Student: The target is the putative gamma-glutamylcyclotransferase MJ1514 from Methanocaldococcus jannaschii: MEYVFVYGSLRKGFWNHEPYLKNSKFIGKGKTKEKYAMYVNIIPYVVENEKISHIVGEVYEVDEKTLKRIDCLEGHPDYYRRKKVSIILDSGKEIEAWLYFYPESCGILVESGDYKDYRG

The starting binder is an antibody Fv: VH: QVQLQQSGPRLVRPSQTLSLTCAISGDSVDSEYSLWSWIRQSPSRGLEWLGRTYYIRGWNNDYAVSVKSRITVNPDTSRNQFTLQLNSVTPEDTALYYCAREKILKDILVFAYWGQGTLVTVSS VL: QSALTQPASVSGSPGQSITISCTGTSSDKRKITRISWYQQHPDKAPKVLLYDVSMRPSGVSSRFSGSKSGNTASLTISGLQAEDQADYHCSSNDKNMRPVFGGGTKLTVL

How does it sit?

Tutor: Every structure and outcome here is a computed prediction, not a measurement. HC and LC mark the antibody's heavy and light chains, each numbered sequentially; residues without a chain label belong to the target.

HC Tyr33 lies against Phe14 and Trp15, HC Leu35 and HC Tyr54 cover Ile42, and CDR-H2 meets the target's tail around Tyr118. HC Asp107 hydrogen-bonds to Ser9, Trp15 and Asn16, but sits near the similarly charged Glu74. The light chain reaches Asn41, Asp78, Tyr79 and Glu104. This design is our first template.

Student: What does trial 1, HC K106G with LC T33K, do?

Tutor: Computed binding goes down. In CDR-H3, glycine trades packing against Leu73 for backbone hydrogen bonds to Trp15 and Asn16. LC Lys33 bonds to the Asp78 backbone, while LC Arg30 loses its salt bridge to Glu104. The losses may outweigh the new bonds.

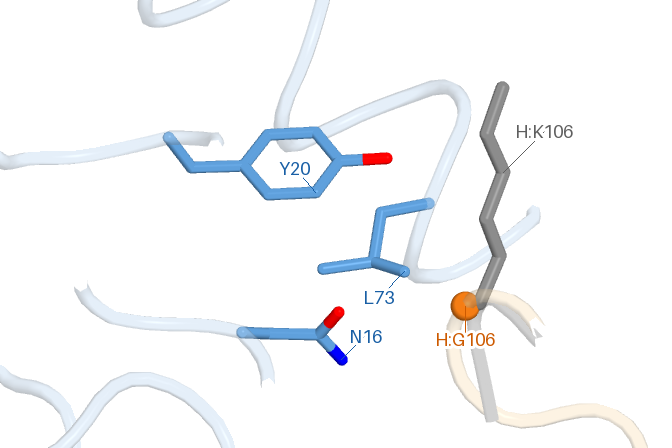
HC K106G beside Asn16, Tyr20 and Leu73, with the old side chain gray, the new one orange and target residues blue. Each close-up shows one of several predicted models, with close polar atoms joined by dashes; a bond that most other predictions lack is treated as absent in the text.

Student: And trial 2, HC R57M/K106Y with LC M97T?

Tutor: Predicted affinity is lower. HC Met57 reaches Phe14 and Tyr115 but lacks arginine's bond to the Tyr118 backbone. HC Tyr106 meets Tyr20 instead of Leu73, and LC Thr97 bonds to Asn41. Two heavy-chain contacts with Ile42 disappear, possibly loosening that hydrophobic patch.

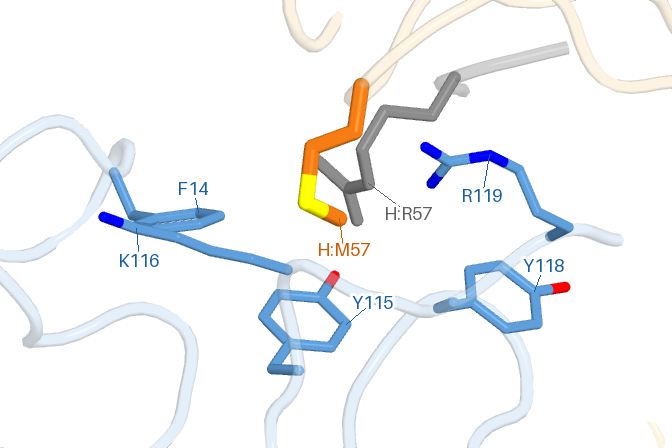
HC R57M with Phe14, Tyr115, Lys116 and Tyr118.

Student: Trial 3 pairs HC N60T with LC K95Y. What happens?

Tutor: The pair is predicted to be tolerated, and the template stays. LC Tyr95 gains packing against Glu104, while HC Thr60 gives up a hydrogen bond to Gly120, perhaps an even exchange.

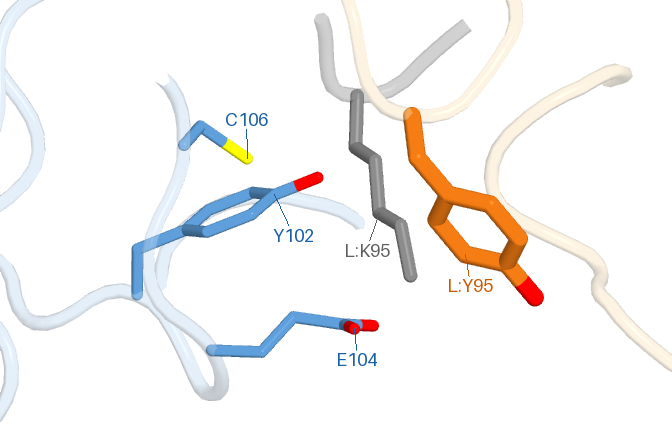
LC K95Y near Tyr102, Glu104 and Cys106.

Student: What about trial 4, HC K106R/D107K with LC M97R?

Tutor: Computed binding goes up slightly, making this the template. HC Lys107 sacrifices aspartate's hydrogen bonds but turns a likely repulsion from Glu74 into a salt bridge. HC Arg106 rests against Cys72. In CDR-L3, LC Arg97 stretches along Asn41, Ile42 and Ile43 and bonds to Tyr79 and Tyr80. Both charge matching and wider coverage may contribute.

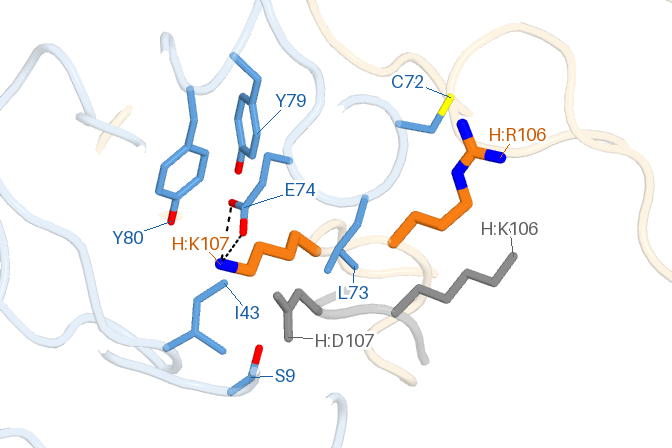
HC K106R/D107K among Ile43, Cys72, Leu73, Glu74 and Tyr80.

Student: How does trial 5, HC G58N with LC R34M, fare?

Tutor: Predicted affinity is about level, so neither mutation is kept. HC Asn58 adds a bond to the Arg119 backbone. LC Met34 still touches Tyr79 but cannot donate arginine's hydrogen bonds to the backbone of Cys72 and Leu73. These changes may cancel.

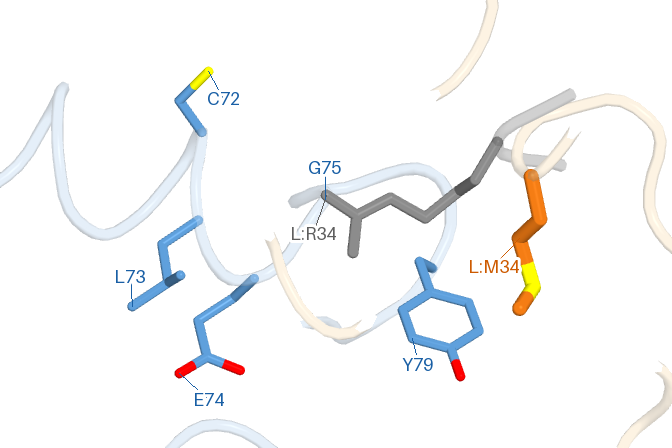
LC R34M near Cys72, Leu73 and Tyr79.

Student: And HC G58R/N60H/F111L in trial 6?

Tutor: This is predicted to be advantageous and becomes the template. HC Arg58 packs against the terminal Gly120 and bonds to its backbone; a positive side chain plausibly suits a chain's acidic end. HC His60 keeps contact with Gly120 but drops a bond to Tyr118. Neither residue at HC position 111 steadily touches the target, so its contribution is unclear.

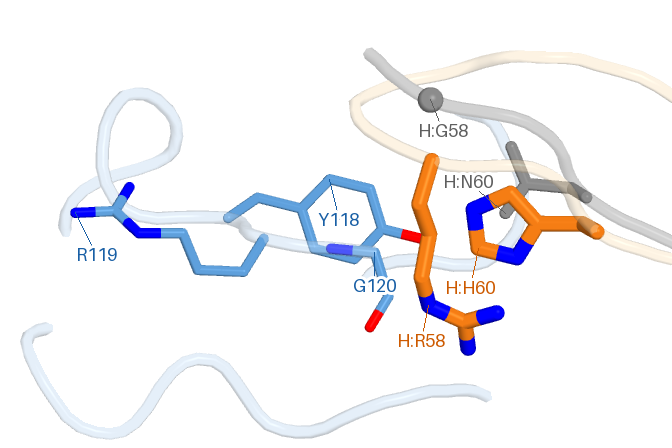
HC G58R/N60H beside Tyr118, Arg119 and Gly120.

Student: What comes of trial 7, HC R58G with LC N93L/R97M?

Tutor: Computed binding hardly moves, and the template stands. HC Gly58 loses hold of Gly120, and LC Leu93 makes no lasting contact. LC Met97 loses a bond to Tyr79 but still spans Asn41, Ile42 and Ile43. Neither arginine seems indispensable in this combination.

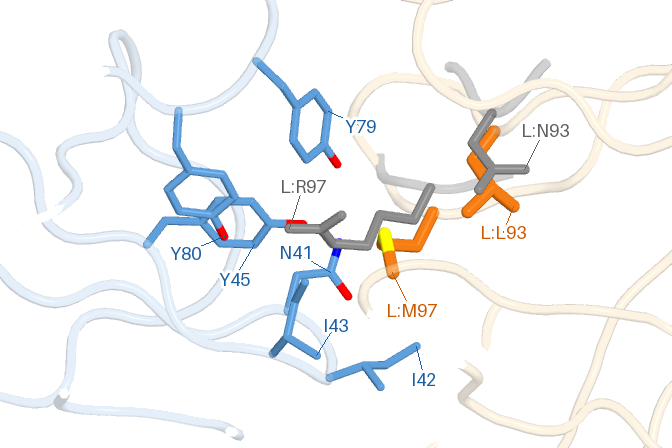
LC N93L/R97M with Asn41, Ile42, Ile43 and Tyr79.

Student: Trial 8 is LC T33L/R98N. How does it compare?

Tutor: Predicted affinity is essentially unchanged, and the pair is left behind. LC Leu33 packs more closely against Asp78, while LC Lys68 loses its salt bridge to that residue, possibly offsetting the gain. LC position 98 has no stable target contact before or after.

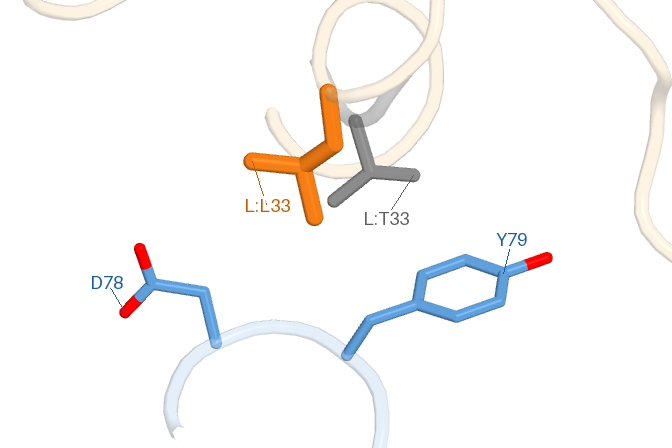
LC T33L beside Asp78 and Tyr79.

Student: What about trial 9, HC R106Y with LC R34M/R97H?

Tutor: Computed binding goes down sharply. HC Tyr106 bonds to Tyr20 instead of the Cys72 backbone, LC Met34 only grazes the target, and LC His97 gains Tyr45 but loses Ile43 and Tyr79. Since LC R34M is tolerated in trial 5, suspicion falls on the other mutations or the combination.

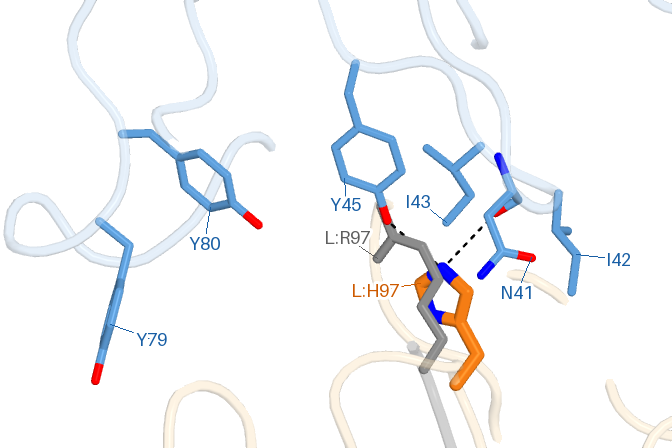
LC R97H among Asn41, Ile42, Ile43, Tyr45 and Tyr79.

Student: And trial 10, LC K31L/T33L?

Tutor: Predicted affinity is higher, and both mutations enter the template. In CDR-L1, LC Leu33 lies against Asp78 and Tyr79, and LC Arg30 gains bonds to their backbones. LC Leu31 has no steady target contact. Because LC T33L brings no gain alongside a different partner in trial 8, LC Leu31 may help indirectly, perhaps by altering how the loop sits.

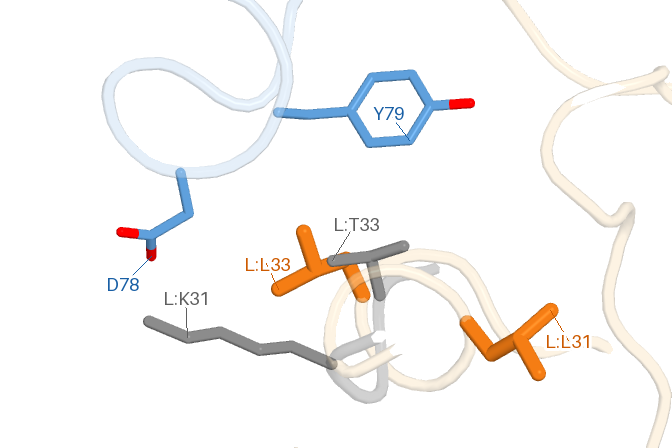
LC K31L/T33L with Asp78 and Tyr79.

Student: What does HC R57Q/H60W/R106W do in trial 11?

Tutor: It is predicted to be severely damaging. HC Trp60 reaches Ile108 and Tyr118, and HC Trp106 touches a broad patch including Leu10 and Ile70. However, the hydrogen bonds from HC Arg106 to Trp15, Asn16, Tyr20 and Cys72 vanish, as does that from HC Arg57 to Tyr118. Added bulk apparently cannot replace these polar links.

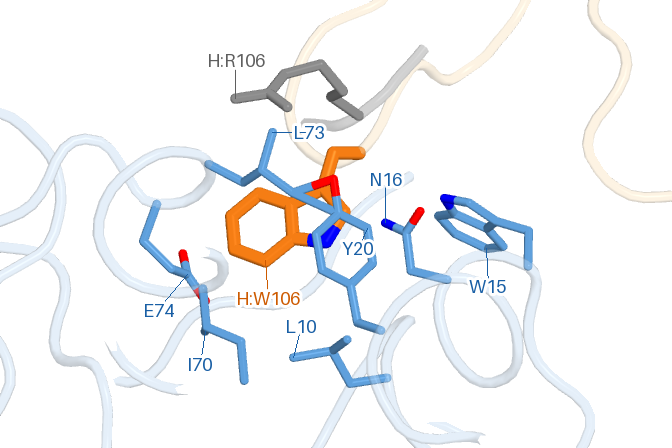
HC R106W among Leu10, Asn16, Tyr20, Ile70 and Leu73.

Student: How about trial 12, HC K107I with LC R34E/R97S?

Tutor: Predicted affinity is far lower. HC Ile107 cannot form the Glu74 salt bridge, LC Glu34 bonds to Tyr79 instead of the Leu73 backbone, and the short LC Ser97 keeps Asn41 but misses Ile42 and Ile43. Lost packing and lost positive charge near an acidic surface may both matter.

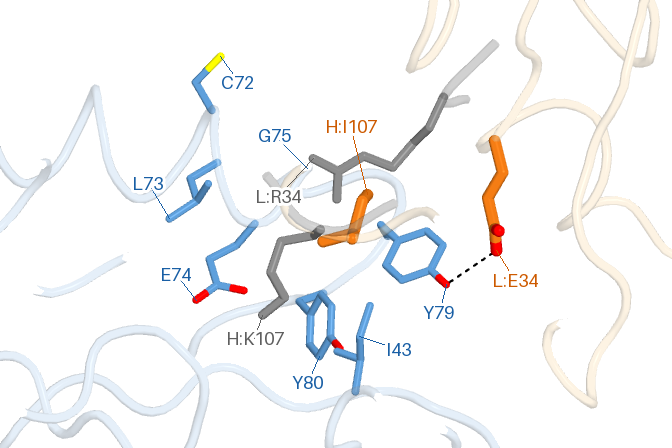
HC K107I and LC R34E near Leu73, Glu74, Tyr79 and Tyr80.

Student: And trial 13, HC H60N/I104L with LC R97K?

Tutor: Computed binding goes down a long way. HC Asn60 exchanges Gly120 packing for a bond to Tyr118, and HC Leu104 keeps Trp15 but leaves Ile42. LC Lys97 preserves the charge yet loses Ile43 and the Asn41 backbone bond, suggesting that side-chain shape matters here.

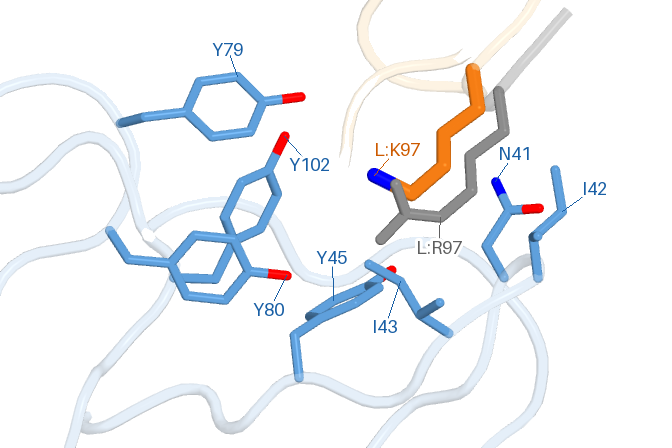
LC R97K beside Asn41, Ile42 and Ile43.

Student: What happens in trial 14, HC I104L/K107D with LC R97M?

Tutor: The set is predicted to be tolerated, without displacing the template. HC Asp107 recovers bonds to Ser9, Trp15 and Asn16, perhaps compensating for the lost salt bridge. LC Met97 retains Asn41 and Ile42. HC Leu104 touches Trp15 and Ile43, and its presence here suggests it does not explain trial 13 alone.

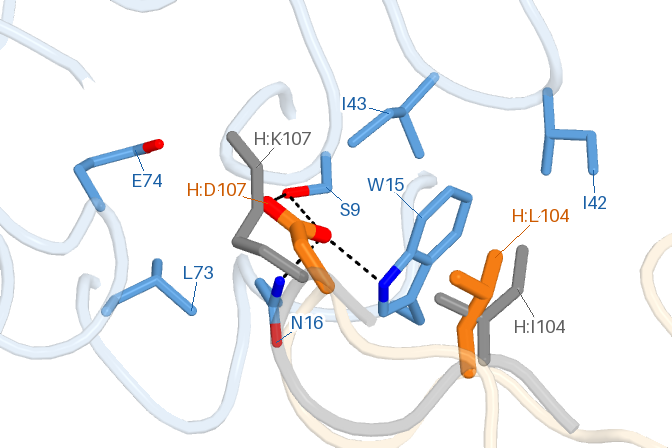
HC I104L/K107D with Ser9, Trp15, Asn16, Ile43 and Glu74.

Student: Which design comes out best overall?

Tutor: The template from trial 10, whose predicted affinity is far higher than the start's. It carries HC G58R/N60H/K106R/D107K/F111L and LC K31L/T33L/M97R: VH: QVQLQQSGPRLVRPSQTLSLTCAISGDSVDSEYSLWSWIRQSPSRGLEWLGRTYYIRRWHNDYAVSVKSRITVNPDTSRNQFTLQLNSVTPEDTALYYCAREKILRKILVLAYWGQGTLVTVSS VL: QSALTQPASVSGSPGQSITISCTGTSSDKRLILRISWYQQHPDKAPKVLLYDVSMRPSGVSSRFSGSKSGNTASLTISGLQAEDQADYHCSSNDKNRRPVFGGGTKLTVL

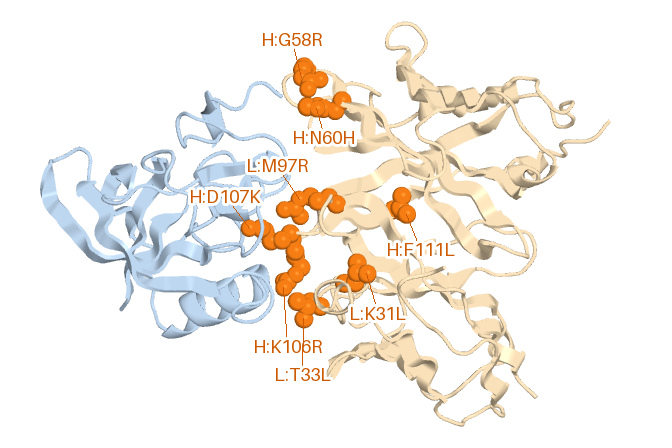
The final complex, with the target pale blue, the binder pale orange and side chains that differ from the start as orange spheres.

Student: So what does this target want from a binder?

Tutor: Mutations always arrive in groups here, so individual preferences are inferences. The predictions favor hydrophobic cover over Trp15 and Ile42, supplied by HC Tyr33, HC Leu35, HC Tyr54 and HC Ile104, with hydrogen bonds from CDR-H2 to the target's tail. They favor LC Leu33 against Asp78 and Tyr79 when paired with LC Leu31.

Around Cys72 to Glu74, they favor HC Arg106 and a side chain at HC position 107 with polar partners: lysine for Glu74, or aspartate for Ser9, Trp15 and Asn16. Along Asn41 to Ile43, LC position 97 does best with a long arginine or methionine.

They disfavor combinations that put glycine or an aromatic ring at HC position 106, put histidine, serine or lysine at LC position 97, or join HC Ile107 with an acidic LC position 34.